Student: Which surface of the target does the binder cover?

Tutor: A helical, methionine-rich patch on a DUF2383 domain-containing protein from Oscillospiraceae. Every structure and outcome we discuss is a model's prediction, with no experiment behind it.

Student: The target sequence is MPEENTEILDEICKVCSMGQEAVNLLLPKVHDDQMRTQLFSQRKTYEQTGYKARQMLEENGEEPKNETGPMKKAMLWSGVQMNTLADSSAEHIAEMMVQGTGMGIISLQQCLNDMPKSSSNARTLAENLIRKEEQTIEQLKGML

The starting minibinder is SSEKAFYFRFFAYIFFKERYGEEAAESIVELLADIDVGSEEFKEAFKELSRRILMAKSDEEEVEAIKEFIKRVL

Predicted complex (target, then binder):
């Protein structure tokens, strides 16, 4: 597998790992059933997509890099705590999720743009995740 | 609130301890003790810091984000 395919698959794993971490940090703050259902759906997408990317890496003798490093975990934890201290409403959590989901889209798209030689399978998985994240943002907009 | 300041200082401590050791982390946390975490300037600076840390592709990018944040809020 070309190095570019490995980089795309690693990026998918990182985005999915950070997304799962963010959802896990936000779930205890959520009291709205619709928001909770939305977060479960996003976590499931990240779990399934991350699993597929990991399988593709392992099929080629690669190991996924550590998905979320200690600095990013510390930033996620600190950020969630600070932003939900005074306002843990469904609307505010939706705003936080829009911002985080948007960062994931940007990261994935930048990776694709930098890797023009990547295989159609790795690119397709990344493009599918981007489309799901775009749909997620449309759903979250209705909850703002 | 003092809780907001605690969470931010916790992040700063972990980051600098991992990179430069405990003495540097303690010095940075003391330097940040007087920052008004409720100000609009801090809110904007922290939002940008969060974006840059979470999107960073290397340790060097993380370090640059922290340095620029410190310059902005001090």
């Amino acid at each position: 597998m070309p190095e570019e395919n490995t980089e795309i698959l690693d990026e998918i794993c990182k985005v999915c790992s950070m997304g799962q971490e963010a959802v896990n940090l936000l779930l205890p703050k959520v009291h709205d059933d619709q928001m909770r259902t939305q977060l479960f759906s996003q976590r499931k997408t990240y779990e399934q997509t991350g699993y597929k990317a990991r399988q593709m890496l392992e099929e080629n003798g690669e190991e996924p890099k550590n998905e979320t490093g200690p600095m990013k975990k510390a930033m996620l934890w600190s950020g969630v705590q600070m932003n939900t201290l005074a306002d843990s409403s469904a609307e505010h959590i939706a705003e936080m999720m829009v911002q985080g989901t948007g960062m994931g889209i940007i990261s994935l798209q930048q990776c694709l743009n930098d890797m023009p030689k990547s295989s159609s399978n790795a690119r397709t998985l990344a493009e599918n995740l981007i489309r799901k994240e775009e749909q997620t943002i449309e759903q979250l907009k209705g909850m703002l | 609130s003092s809780e907001k300041a605690f969470y931010f200082r916790f992040f700063a401590y972990i980051f600098f301890k991992e990179r430069y050791g405990e003495e540097a982390a303690e010095s940075i946390v003391e330097l940040l003790a007087d920052i008004d975490v409720g100000s609009e300037e801090f809110k904007e600076a922290f939002k940008e810091l969060s974006r840059r840390i979470l999107m960073a592709k290397s340790d060097e990018e993380e370090v640059e984000a922290i340095k620029e944040f410190i310059k902005r809020v001090l």

How do they meet?

Tutor: The binder's first and third helices lie against the target's stretch from Met71 to Leu85. The end of the third helix and the following loop also reach target Met103, Ile106 and Ser107. Each design edits the best design so far.

Student: Which way does binding move with F11Y, R19N and L49Q?

Tutor: Predicted binding deteriorates sharply, with no reliable placement of the binder. In the starting design, Phe11 rests on target Ala74 and Met75, Leu49 also meets Met75, and Arg19 grazes target Met71. Added polarity around that methionine may be costly, but the edits cannot be separated.

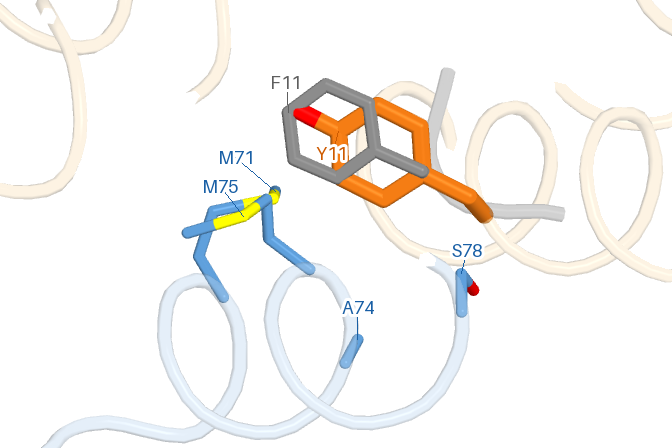
F11Y beside target Met71, Ala74, Met75 and Ser78, with the old side chain gray, the new one orange and target residues blue. Here and below, any dashes link polar atoms that lie close in one sampled model; a bond that most other predictions lack is treated as absent in the text.

Student: How does S50N alter recognition of the target?

Tutor: Predicted recognition is essentially unchanged. Asparagine lies against target Met75 as serine does, so either small polar residue seems to fit. The starting design stays.

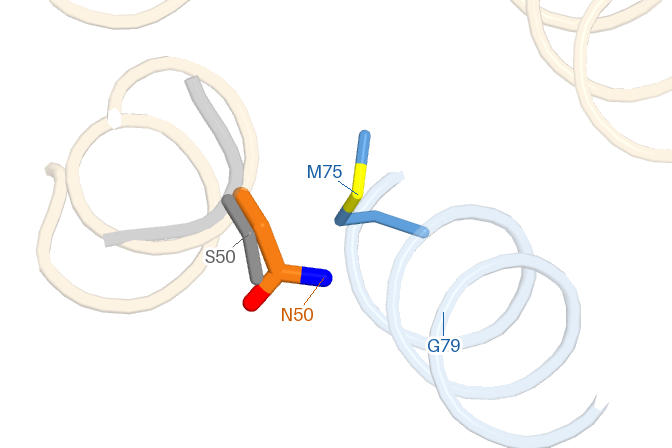
S50N beside target Met75 and Gly79.

Student: Does E18N favor or disfavor binding?

Tutor: Neither, in the prediction, so it is not kept. Both side chains touch target Met71, and binder Ile14 now reaches target Ala74. The glutamate's charge appears to matter little.

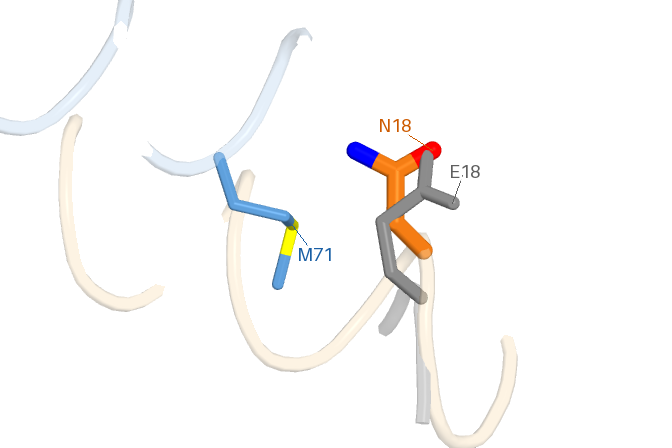
E18N beside target Met71.

Student: Should we expect improvement from F11I with R51L?

Tutor: No, expect a large decline and no dependable complex. The edits remove the ring on target Ala74 and Met75 and the arginine on target Met103. Branched isoleucine may cover that surface poorly, though the leucine could also be responsible.

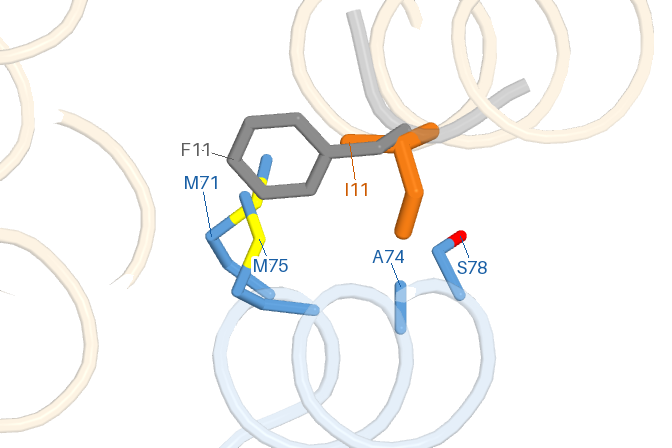
F11I beside target Met71, Ala74, Met75 and Ser78.

Student: Do R51S and A56L make the binder less effective?

Tutor: Yes, it is predicted to be less effective, and its placement becomes uncertain. Serine offers less reach toward target Met103 than arginine. Binder Ala56 hydrogen-bonds through its backbone to target Lys72, and a bulkier leucine might disturb that loop. Either could contribute.

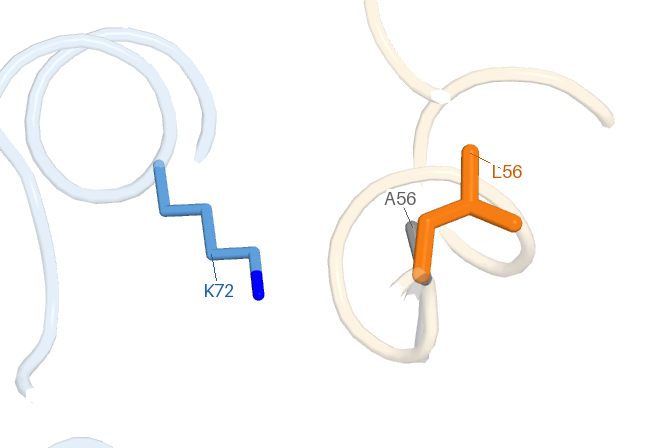
A56L beside target Lys72.

Student: Is binding better after K57M?

Tutor: It is predicted to be far worse, with no convincing binding arrangement. Binder Lys57 forms a salt bridge with target Glu11 and a hydrogen bond with target Ser107. Methionine has similar length but lacks the amino group, which suggests that the polar tip matters.

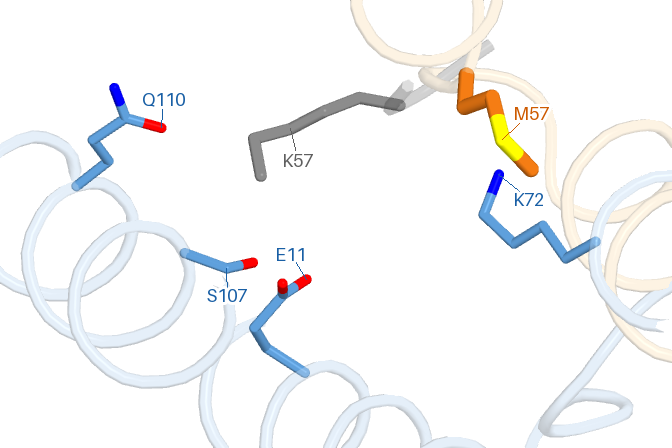
K57M, laid onto the earlier design's pose, with target Glu11, Lys72, Ser107 and Gln110.

Student: In which direction do F10T and R51Y move binding?

Tutor: Predicted binding improves greatly, making this the best design so far. Threonine keeps the contact with target Trp77, and tyrosine keeps the one with target Met103. Binder Ile14 gains target Ala74, while binder Leu54 gains Met103. Aromatic rings often pair well with methionine, which may help, but neither edit is tested alone.

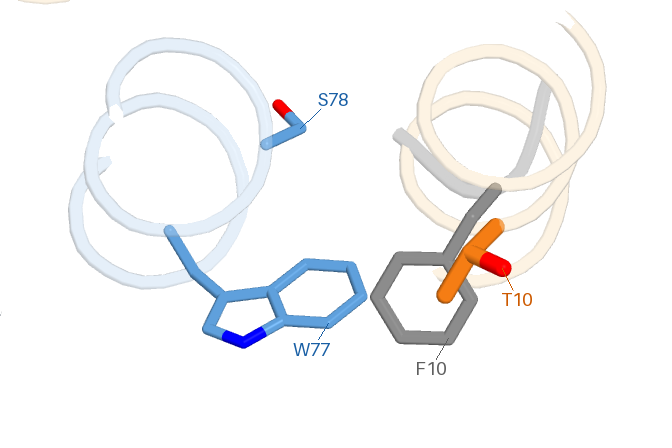
F10T beside target Trp77 and Ser78.

Student: What do E18Y, F46Y and E62Q do to recognition?

Tutor: It improves in the prediction, and all three are carried forward. Binder Tyr46 preserves phenylalanine's packing on target Met75, Gly79 and Met82, adding hydrogen bonds to Ser78 and the Gly79 backbone. Binder Tyr18 covers target Pro70 and Met71, as the glutamate does by this stage. Binder Gln62 stays on Met71 but gives up the salt bridge to target Lys72, whose backbone hydrogen bond passes from binder Ile53 to Leu54. The new bonds at Tyr46 are a plausible cause, though the credit belongs to the set.

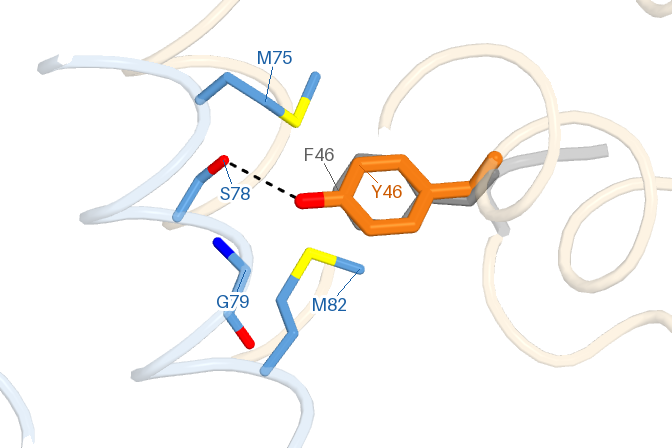
F46Y beside target Met75, Ser78, Gly79 and Met82.

Student: Do F15L and Y51K favor binding?

Tutor: They strongly disfavor it in the model. Leucine still meets target Met71, as phenylalanine does, but lysine only brushes target Met103, where tyrosine sits firmly. Binder Lys4 and Phe11 pick up target Leu85 and Ser78, respectively, without rescuing it. Losing either ring beside a methionine could explain the drop.

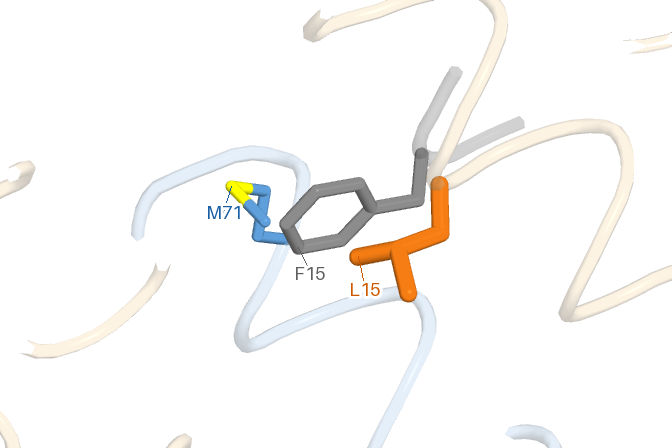
F15L beside target Met71.

Student: Should Y46I improve the binder?

Tutor: No, expect a steep decline, with no trustworthy fit to the target. Isoleucine lacks both the ring that spans target Met75, Gly79 and Met82 and the hydroxyl available to Ser78 and Gly79. Being hydrophobic is apparently not enough here.

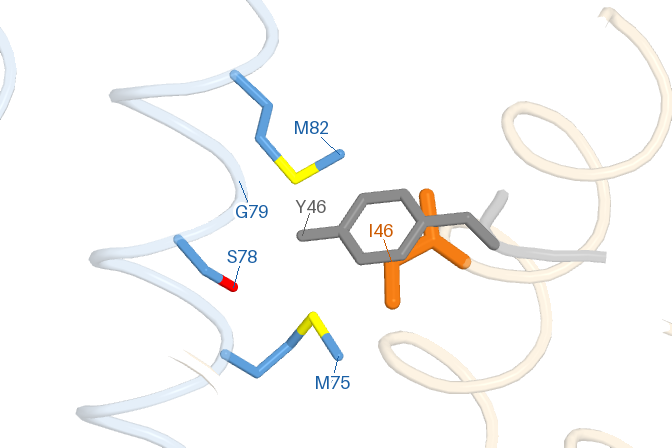
Y46I, laid onto the earlier design's pose, with target Met75, Ser78, Gly79 and Met82.

Student: Does L54E leave the binder less effective?

Tutor: Yes, far less by prediction, and the model cannot settle on a complex. Binder Leu54 nestles among target Met18, Met75, Leu76 and Met103, with its backbone bonded to Lys72. Glutamate would put a charge in this oily pocket, probably at a high cost in lost hydration.

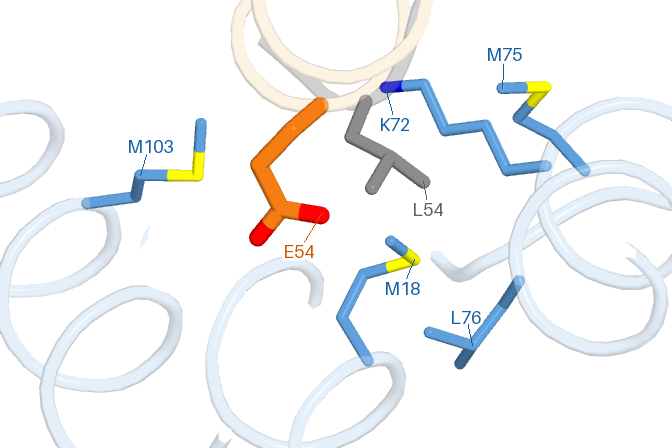
L54E beside target Met18, Lys72, Met75, Leu76 and Met103.

Student: Is binding better with I14K?

Tutor: Better, yes, as predicted, and this becomes the best design so far. Lysine touches target Ala74 just as isoleucine does, and binder Phe11 gains target Ser78. Lysine's carbon chain may supply the packing while its charge stays in water, but the contacts do not clearly explain the gain.

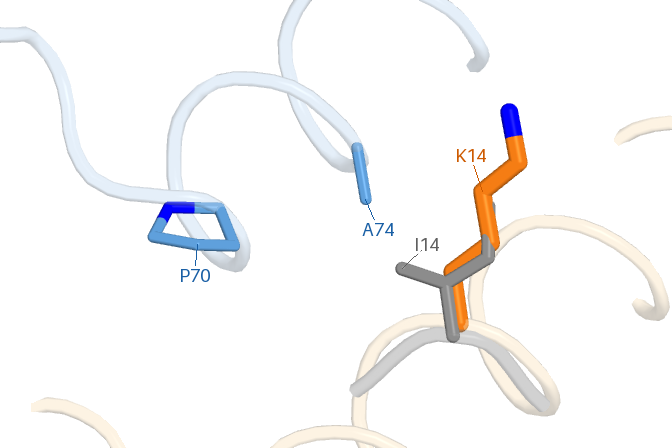
I14K beside target Pro70 and Ala74.

Student: Which way does binding go with R19K, Y46Q and L54E?

Tutor: Sharply downward in the prediction, leaving no credible placement. Binder Arg19 only skims target Met71, but glutamine removes the ring over target Met75, Gly79 and Met82, and glutamate again replaces the pocket leucine. L54E alone causes a similar fall, so we learn little about the other two.

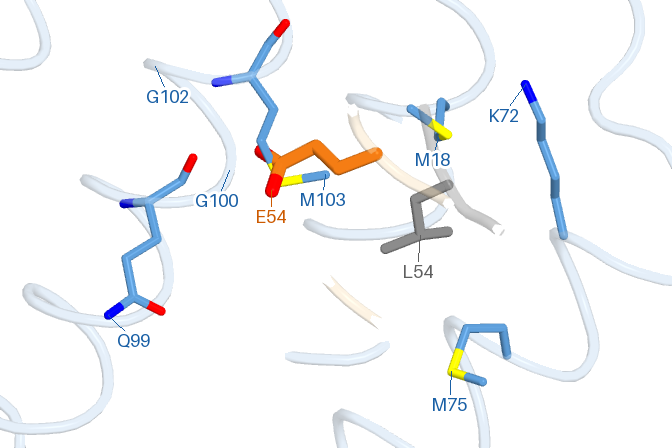
L54E, laid onto the earlier design's pose, with target Met18, Lys72, Met75 and Met103 among the residues drawn.

Student: How do F6V and F11Y affect recognition?

Tutor: Modelled recognition worsens greatly, and the complex is uncertain. Binder Phe6 hardly reaches target Trp77, whereas Phe11 lies against target Ala74, Met75 and Ser78. Both designs containing F11Y fare badly, hinting that its hydroxyl fits poorly, although it never appears alone.

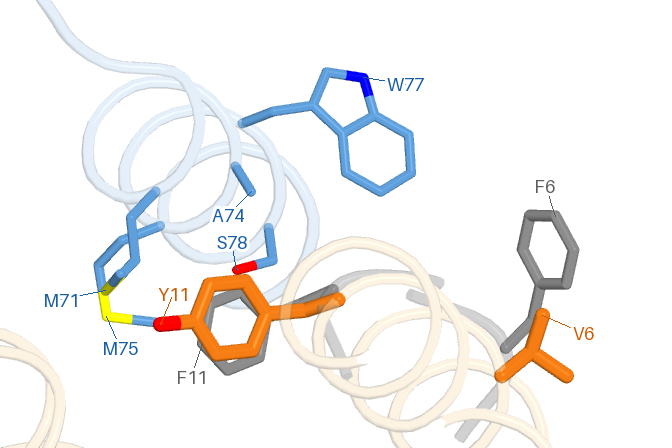
F11Y and F6V with target Met71, Ala74, Met75, Trp77 and Ser78.

Student: Do F11W and F15W favor or disfavor binding?

Tutor: They are predicted to disfavor it strongly. The tryptophans keep the phenylalanines' partners: target Ala74, Met75 and Ser78 for the first, and Met71 for the second. However, binder Ile53 loses target Lys72, and binder Gln62 loses Met71. The larger rings may push neighboring parts of the interface apart.

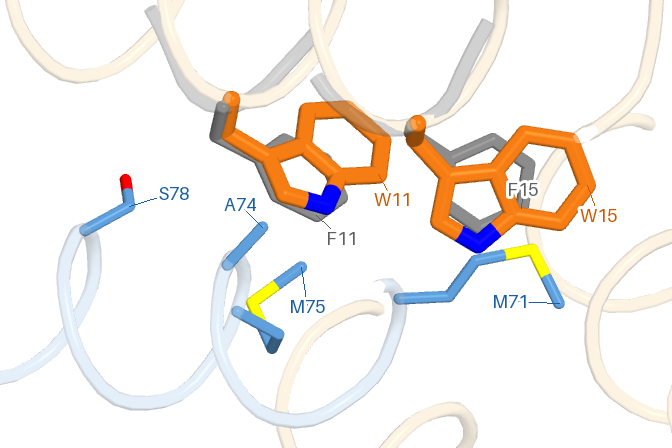
F11W and F15W with target Met71, Ala74, Met75 and Ser78.

Student: Should we expect improvement from K4R, F6Y and S50N?

Tutor: Yes, improvement is expected, and all three are kept. Binder Arg4 only grazes target Met82 and Leu85, where lysine packs against Met82. Binder Tyr6 remains marginal at target Trp77, and Asn50 stays on target Met75. Elsewhere, binder Tyr7 gains target Leu85, Gln62 gains target Lys72, and Phe42 loses Met82. Binder Lys57 gives up its salt bridge to target Glu11 and gains a hydrogen bond to target Gln110, so that particular charge pair seems dispensable. S50N alone makes little difference in the starting design, and these shifts point to no clear cause.

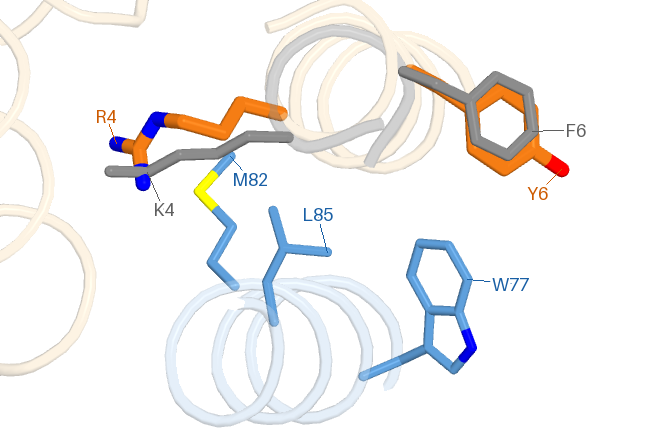
K4R and F6Y with target Trp77, Met82 and Leu85.

Student: Do Y46W, L54D and M55I render the binder less effective?

Tutor: Yes, much less in the prediction, with no reliable bound arrangement. Tryptophan lacks the hydroxyl that binder Tyr46 offers target Ser78 and Gly79. Isoleucine replaces a flexible methionine on target Met103 and Ile106. Aspartate brings charge into the Leu54 pocket, echoing the glutamate result, though any of the three could contribute.

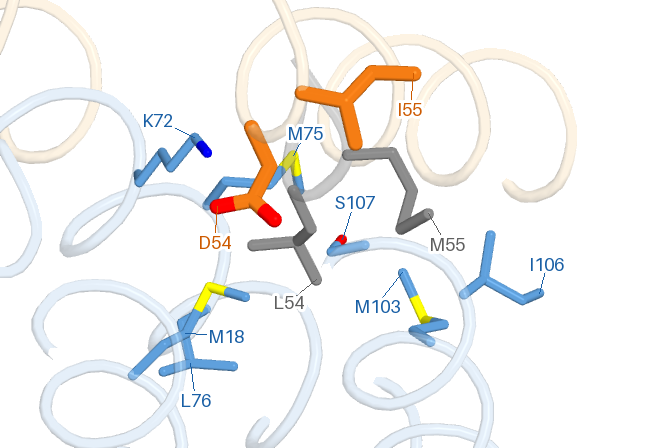
L54D and M55I, laid onto the earlier design's pose, with target Met18, Lys72, Met75, Leu76, Met103, Ile106 and Ser107.

Student: Which design is best overall?

Tutor: The one carrying K4R, F6Y, F10T, I14K, E18Y, F46Y, S50N, R51Y and E62Q. It is predicted to bind far better than the start, with a confidently modelled interface.

Its sequence is SSERAYYFRTFAYKFFKYRYGEEAAESIVELLADIDVGSEEFKEAYKELNYRILMAKSDEEQVEAIKEFIKRVL

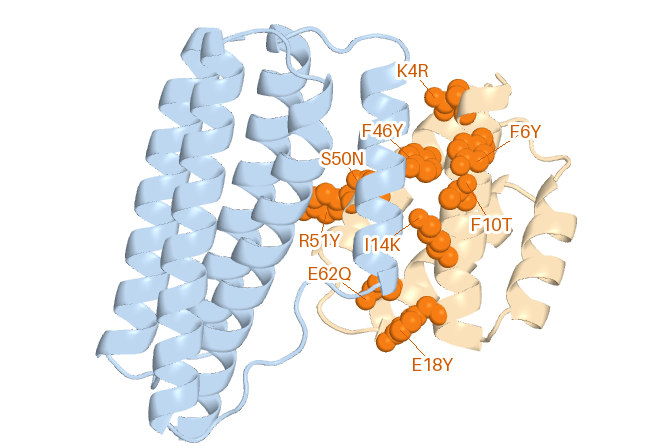
The final complex, with the target pale blue, the binder pale orange and side chains that differ from the start as orange spheres.

Student: So what does this target want from a binder?

Tutor: The predictions favor well-fitted nonpolar side chains against its methionines, supported by a few hydrogen bonds. Single edits make the clearest case for binder Leu54 in the pocket of target Met18, Met75, Leu76 and Met103, for binder Tyr46 packing and bonding around target Ser78 and Gly79, and for binder Lys57 reaching polar partners. They also favor lysine over isoleucine at binder position 14.

Combined edits suggest keeping binder Phe11 over target Ala74 and Met75, Phe15 on target Met71, and Tyr51 on target Met103. Binder Tyr7 covers target Trp77, Gln81, Met82 and Leu85, but is never varied. Binder positions 10, 18 and 50 appear more tolerant.

The predictions argue against an acid at binder position 54, isoleucine at 46 and methionine at 57, and, less certainly, against shrinking or enlarging the rings at 11 and 15 or adding a hydroxyl at 11.